# Fitting a minibinder to a Pithovirus ubiquitin ligase

The site on this Pithovirus ubiquitin ligase posed a problem of mixed chemistry. Its helices and loops placed greasy side chains, which favor burial, beside aspartates and lysines, which favor water. A binder had to cover the former without stranding the charges of the latter.

The target sequence was: MSLNIITADAVSFTLTQDEVKRIPLLAKMSEDCAGEVSEEIAVTVESGPLKNVLAWINKKEEDKFWPSYEKHDIFAILMASDYFDMDDLLKEGAKYVADFTKGMTVEQLREYYEKEDDFTDEERAEIERENKWMENL

The starting minibinder, 63 residues long, was: PVRERFKKIVREVFVEIMKESGFSEKEIKKFKEKFAKADALEFLEKLPSGGLNVVEYIKKFIN

The two are predicted to dock like this:
Amino acid sequence: MSLNIITADAVSFTLTQDEVKRIPLLAKMSEDCAGEVSEEIAVTVESGPLKNVLAWINKKEEDKFWPSYEKHDIFAILMASDYFDMDDLLKEGAKYVADFTKGMTVEQLREYYEKEDDFTDEERAEIERENKWMENL
Amino acid sequence: PVRERFKKIVREVFVEIMKESGFSEKEIKKFKEKFAKADALEFLEKLPSGGLNVVEYIKKFIN
Repeated sequence: MSLNIITADAVSFTLTQDEVKRIPLLAKMSEDCAGEVSEEIAVTVESGPLKNVLAWINKKEEDKFWPSYEKHDIFAILMASDYFDMDDLLKEGAKYVADFTKGMTVEQLREYYEKEDDFTDEERAEIERENKWMENL
Repeated sequence: PVRERFKKIVREVFVEIMKESGFSEKEIKKFKEKFAKADALEFLEKLPSGGLNVVEYIKKFIN
């Protein structure tokens, strides 16, 4: 059994039963209506963030979800997860934003750990300057 | 605007990070006190890229 949704930007979605079950707000609405709802359910989330929430729900374990999104899109996903009561999605996204290894290549990680016992403040400062320069591009 | 639940979850995520990074219980308590007065979205937006700076950002935030 599926559920029809209309977004804040007036885009219609048809969600599968499995998708609805994964979204606590919608699962509760579906239970309360006992299948009486044949009309579209209005949500205050826009279609872009909703599409990304559904992509997260339907991702495979091996998929790299977060790296495919810019910071602006990640925040939109976090706000949508708040609306939908999706605590796991919100926690996962917040952890991604705070992850200290984000943005390092395999080469950078190998070099960083090989110098662990000789790691100096100068090397740390250089990494910070390089990262700030890239943020301002 | 986001709900208080959003702010609570962000706080819990960062408390966990602080524990993993070796922050003391005194520092964690100070973070919670300062974070209670902060905007959770603004806090996230001001995080530096590069993980080495996240620890330094938290240290500055609690001081």

Nothing here was measured; structures and binding outcomes alike were computational predictions. A script chose the changes, and each variant was ranked against the best design so far, which I'll call the working design.

At the start, the binder's first helix lay along the target from Leu78 to Ala98. Its third helix met the target's Lys71, Phe75 and Met79, and its fourth reached the target's Tyr112.

## Trial 1: Position 52

The model said that valine in place of Leu52 left the interface about as strong as before. In the binder's fourth helix, leucine had rested against the target's Tyr112. The pose shifted, and the shorter valine met the target's Met104 instead. One greasy contact apparently paid for another, and the working design kept leucine.

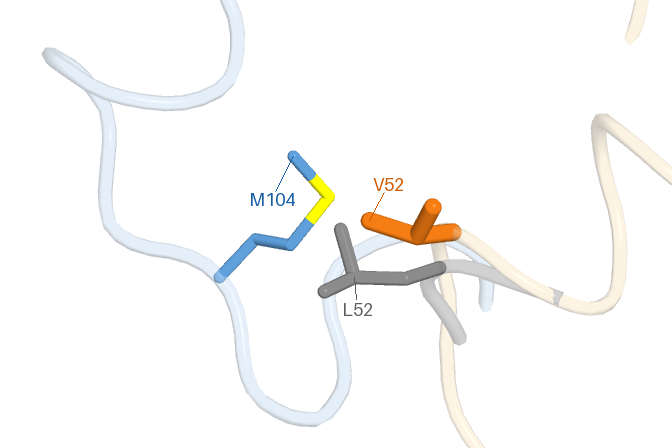
Valine in place of Leu52 near the target's Met104, with the old side chain gray, the new one orange and target residues blue. Each close-up shows one of several predicted models, with close polar atoms joined by dashes; the text follows the consensus of the predictions, so the two can differ.

## Trial 2: Position 2

I'd call histidine in place of Val2 a predicted loser for binding. Valine, in the binder's opening loop, had leaned on the target's Met79, whereas the variant could not be placed reliably. A polar ring may have been a poorer partner for methionine. Valine stayed.

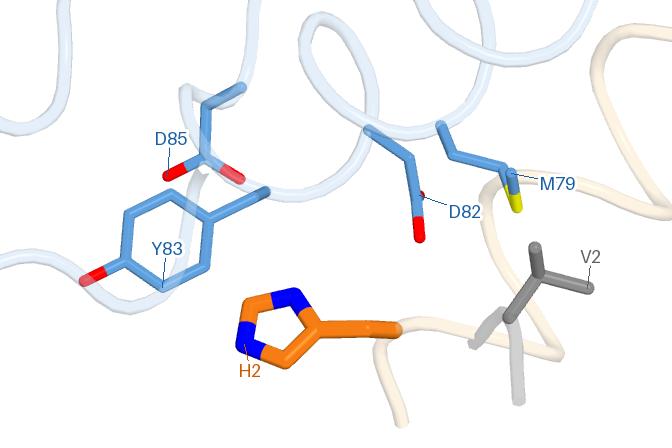
Histidine in place of Val2, overlaid on the earlier pose near the target's Met79, Asp82, Tyr83 and Asp85.

## Trial 3: Position 13

Our model suggested that phenylalanine in place of Val13 hindered recognition of the target. From the first helix, valine had fitted against the target's Ala94 and Lys95. No dependable pose emerged for the variant, so I can only infer that the ring was too large for such closely spaced helices. The change was dropped.

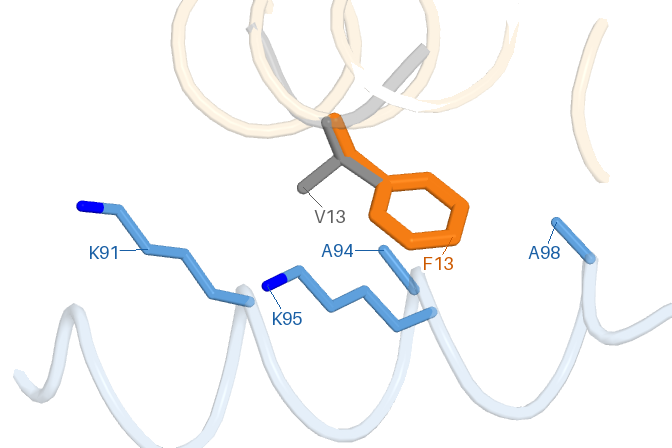
Phenylalanine in place of Val13, overlaid on the earlier pose near the target's Lys91, Ala94, Lys95 and Ala98.

## Trial 4: Positions 9 and 51

Tryptophan in place of Ile9, with isoleucine in place of Gly51, raised a flag in the model: possible affinity loss. Ile9, in the first helix, had nestled among the target's Asp87, Leu90 and Lys91, while Gly51, in a loop, had grazed the target's Asp99 and Phe100. The variant's placement was uncertain. Added bulk at either position could have been responsible, and neither change was kept.

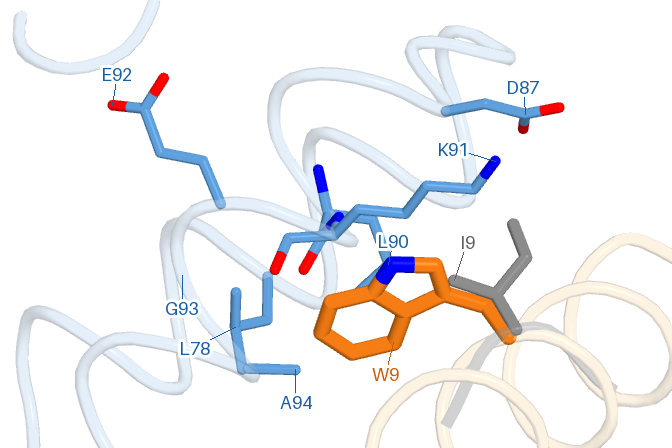
Tryptophan in place of Ile9, overlaid on the earlier pose among target residues including Asp87, Leu90 and Lys91.

## Trial 5: Position 5

Engineered into the working design, tyrosine in place of Arg5 loosened predicted binding. This first-helix arginine had lain against the target's Asp85 and Asp87, forming salt bridges with both. The variant gave no trustworthy pose, but a bulky neutral ring plausibly suited that acidic patch less well. Arginine remained.

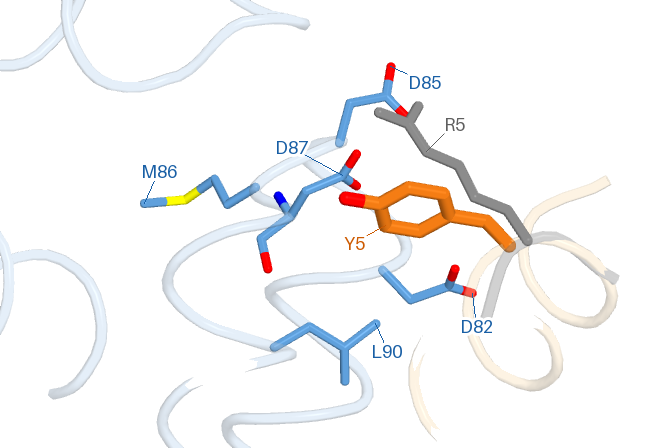
Tyrosine in place of Arg5, overlaid on the earlier pose near target residues including Asp82, Asp85 and Asp87.

## Trial 6: Positions 41 and 44

For methionine in place of Leu41 and phenylalanine in place of Leu44, the computed call was worse. These third-helix leucines had covered the target's Met79 and Phe75, respectively. Both replacements were still hydrophobic, which hinted that shape mattered too. With paired changes and no reliable structure, I could blame neither alone. Both leucines stayed.

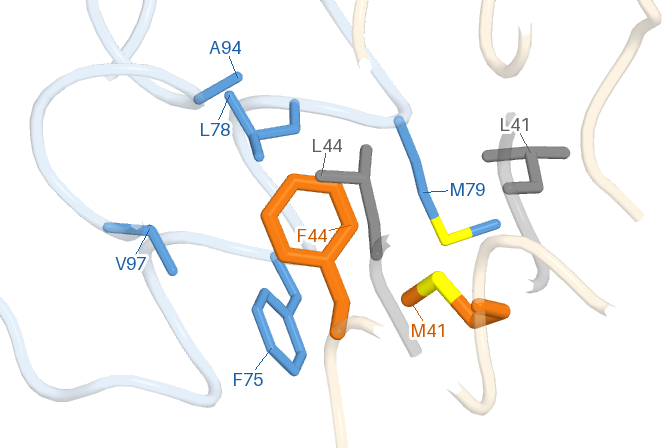
Methionine in place of Leu41 and phenylalanine in place of Leu44, with target residues including Phe75, Met79 and Val97.

## Trial 7: Position 3

The model said that serine in place of Arg3 strengthened the interface. In the opening loop, arginine had formed salt bridges with the target's Asp82 and Asp85, besides packing against and hydrogen bonding to Asp82. Serine gave up the bridges but held Asp82 through backbone and side-chain hydrogen bonds.

The pose also shifted, bringing the binder's Leu47 onto the target's Val97 and the binder's Val55 onto the target's Phe100. Perhaps a shorter anchor let the binder settle against this distant greasy surface. Serine was carried forward.

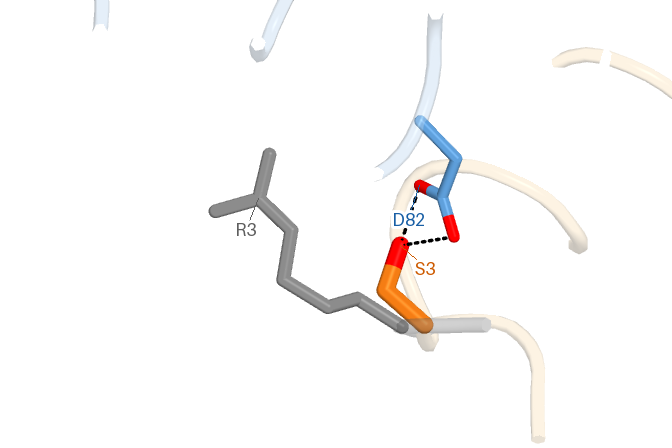
Serine in place of Arg3 beside the target's Asp82, with the old binder overlaid on the new pose.

## Trial 8: Positions 14 and 21

I'd call leucine in place of Phe14, together with leucine in place of Ser21, a predicted winner for binding. Both sat in the first helix. Phe14 had pressed on the target's Ala98, which Leu14 only brushed. Ser21 had scarcely reached the target's Phe100 and Tyr113, whereas Leu21 packed against Phe100.

Elsewhere, the binder's Val13 gained the target's Lys91, its Leu44 gained the target's Val97, and its Leu47 moved from Val97 to Ala98. The binder's Arg5 lost its packing against the target's Asp87. Covering an aromatic ring with leucine was an appealing explanation, but neither change was tested alone. Both entered the working design.

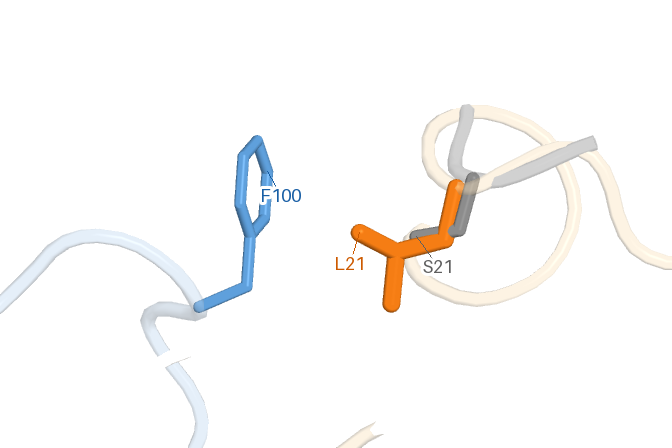
Leucine in place of Ser21 beside the target's Phe100, with the old binder overlaid on the new pose.

## Trial 9: Positions 6 and 41

Our model suggested that histidine in place of Phe6, with tryptophan in place of Leu41, severely hindered recognition. Phe6, in the first helix, had sat among the target's Leu78, Asp82 and Leu90, and Leu41 by now touched the target's Phe75 and Met79. The variant found no convincing pose. Either polarity at position 6 or bulk at position 41 might have explained the loss, and both changes were discarded.

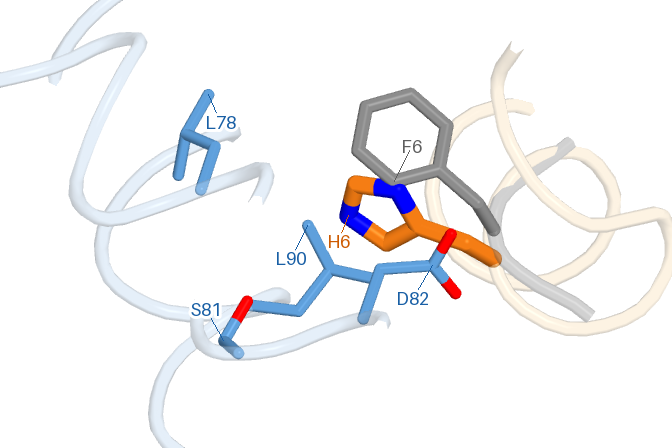
Histidine in place of Phe6, overlaid on the earlier pose near the target's Leu78, Ser81, Asp82 and Leu90.

## Trial 10: Position 44

Tyrosine in place of Leu44 drew a flag from the model: possible affinity loss, and a large one. Leucine had lain against the target's Phe75 and Val97. The new pose was unreliable, though a longer, rigid side chain tipped with a hydroxyl seemed an awkward match for that greasy space. Leucine was retained.

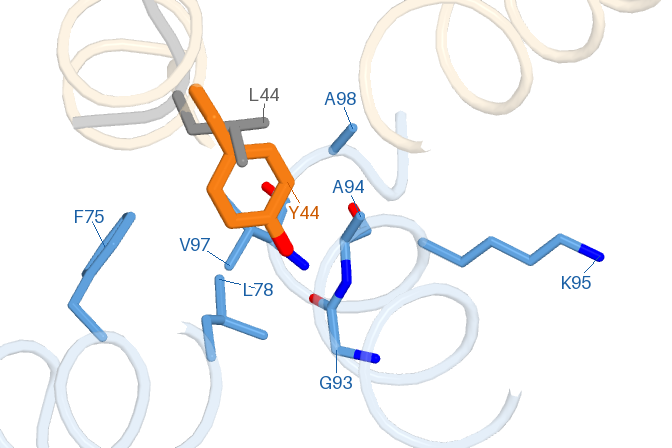
Tyrosine in place of Leu44, overlaid on the earlier pose among target residues including Phe75, Ala94 and Val97.

## Trial 11: Position 9

Built into the working design, tyrosine in place of Ile9 greatly loosened predicted binding. Isoleucine had packed against the target's Asp87, Leu90 and Lys91, and the variant could not be positioned with confidence. Like the earlier tryptophan, tyrosine probably needed more room than the site offered, and this time no second change clouded the result. Isoleucine stayed.

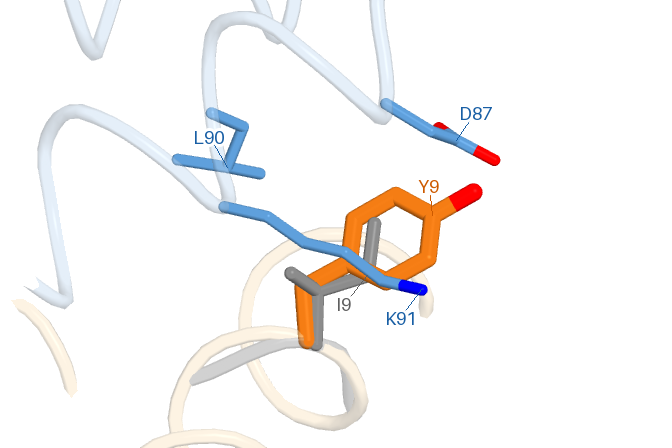
Tyrosine in place of Ile9, overlaid on the earlier pose near the target's Asp87, Leu90 and Lys91.

## Trial 12: Position 45

For glutamine in place of Glu45, the computed call was better. Both versions of this third-helix residue rested on the target's Phe75 and made a backbone hydrogen bond to the target's Lys71. Glutamine removed a negative charge while keeping nearly the same shape, but the contacts did not explain the gain. It joined the working design.

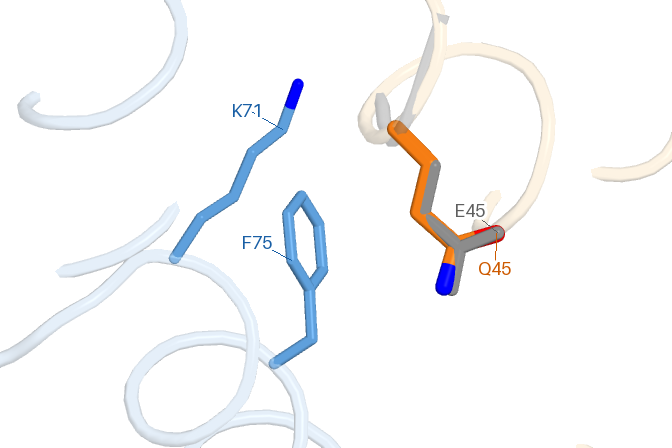
Glutamine in place of Glu45 near the target's Lys71 and Phe75, with the old binder overlaid on the new pose.

## Trial 13: Positions 5 and 44

The model said that tyrosine in place of Arg5, with alanine in place of Leu44, sharply weakened the interface. Arg5 at this point had both packing and a salt bridge with the target's Asp87, while Leu44 spanned the target's Phe75 and Val97. No secure pose emerged. Tyrosine had already fared poorly alone, and alanine may have left a cavity, but their shares could not be separated. Neither was kept.

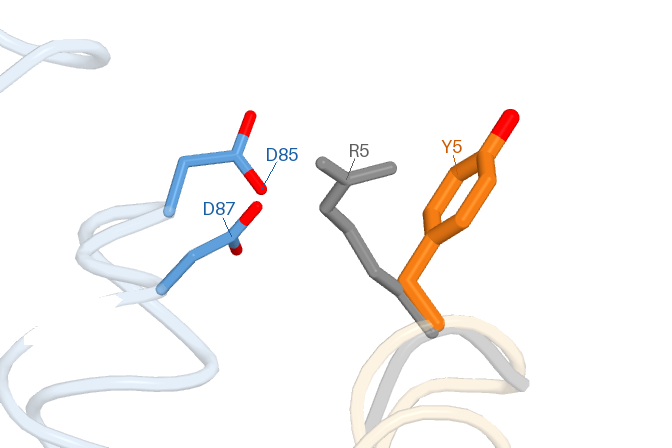
Tyrosine in place of Arg5, overlaid on the earlier pose near the target's Asp85 and Asp87.

## Trial 14: Position 6

I'd call glutamine in place of Phe6 a predicted loser by a wide margin. Phenylalanine had contacted the target's Leu78, Asp82 and Leu90. Glutamine turned up in a different pose, against the target's Met79, Tyr112 and Tyr113. I inferred that the hydrophobic ring had helped fix the binder's orientation in a way a flexible amide could not. Phenylalanine remained.

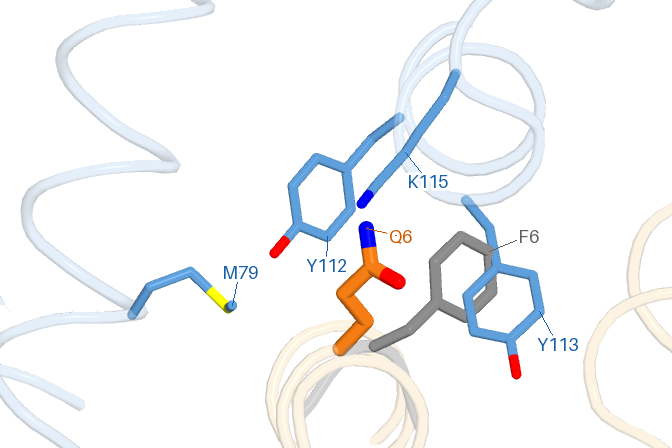
Glutamine in place of Phe6, shown in the new pose with the target's Met79, Tyr112, Tyr113 and Lys115.

## Trial 15: Position 5

Our model suggested that asparagine in place of Arg5 made little difference to recognition. The pose shifted, and a hydrogen bond to the target's Asp87 replaced arginine's salt bridge and packing there. Positive charge therefore seemed dispensable, provided a well-fitting donor still met the aspartate. The working design kept arginine.

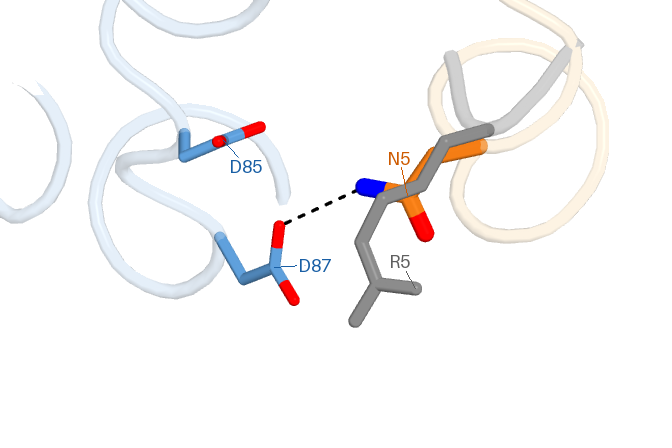
Asparagine in place of Arg5, with the target's Asp85 and Asp87.

## Trial 16: Position 44

Tyrosine in place of Leu44, now tried with Gln45 present, raised a flag in the model: a possible large affinity loss. Tyrosine kept leucine's contacts with the target's Phe75 and Val97, and also touched the target's Ala94 and hydrogen bonded to its backbone. However, the pose shifted, and the binder's Glu16 lost its salt bridge to the target's Lys95. Making room for the ring apparently cost more than the added contacts repaid. Leucine stayed.

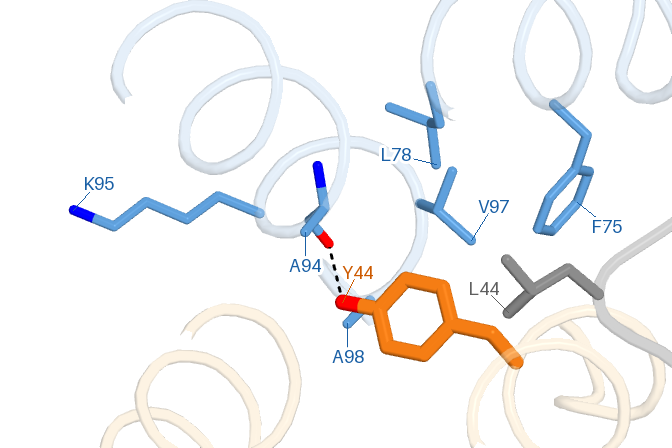
Tyrosine in place of Leu44, with target residues including Phe75, Ala94, Lys95 and Val97.

## Trial 17: Positions 20 and 45

Engineered into the working design, glutamine in place of Glu20 and histidine in place of Gln45 greatly loosened predicted binding. Glu20, in the first helix, had only skimmed the target's Phe100 and Tyr112. In a different pose, Gln20 met the target's Ala98 and Asp99, hydrogen bonding to the latter. His45 lost glutamine's hold on the target's Lys71 and Phe75 and merely grazed its Arg110. That lost anchor may have mattered, although either change could have moved the binder. Neither was adopted.

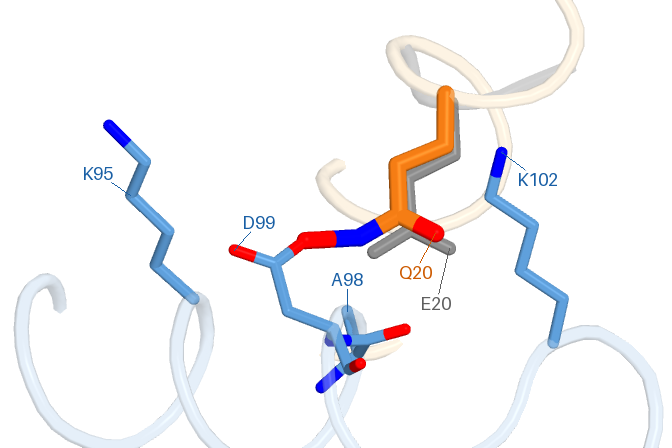
Glutamine in place of Glu20, shown in the new pose with the target's Lys95, Ala98, Asp99 and Lys102.

## What this target wants from a binder

The best design overall came from trial 12 and carried Ser3, Leu14, Leu21 and Gln45. It ranked far above the start, with a confidently predicted interface.

Its sequence was: PVSERFKKIVREVLVEIMKELGFSEKEIKKFKEKFAKADALEFLQKLPSGGLNVVEYIKKFIN

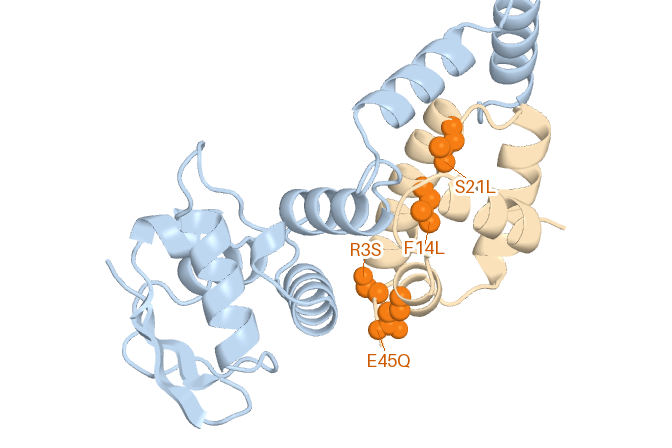
The whole final complex, with the target pale blue, the binder pale orange and the side chains that differ from the start as orange spheres.

The predictions favored a closely fitted hydrophobic face on the binder's first helix: aromatic Phe6 against the target's Leu78 and Leu90, compact Ile9, Val13 and Ile17 along the target helix from Asp87 to Ala98, and Leu21 on the target's Phe100 and Tyr112. From the third helix, they favored leucines at positions 41 and 44 over the target's Phe75, Met79 and Val97. The binder's Leu47 added packing on the target's Ala98, while its Val54 and Gly51 backbone engaged the target's Phe100.

Around that face, they favored well-placed polar groups, which did not always need a charge: serine at position 3 for the target's Asp82, arginine or asparagine at position 5 for its Asp87, and glutamine at position 45 beside its Lys71 and Phe75. The best design also kept the salt bridge from its Glu16 to the target's Lys95.

The predictions argued against aromatic rings at binder positions 5, 9, 13 and 44, and against polar replacements at positions 2 and 6. Above all, they favored side chains sized to the available space, since extra local contacts did not reliably make up for a disturbed fit elsewhere.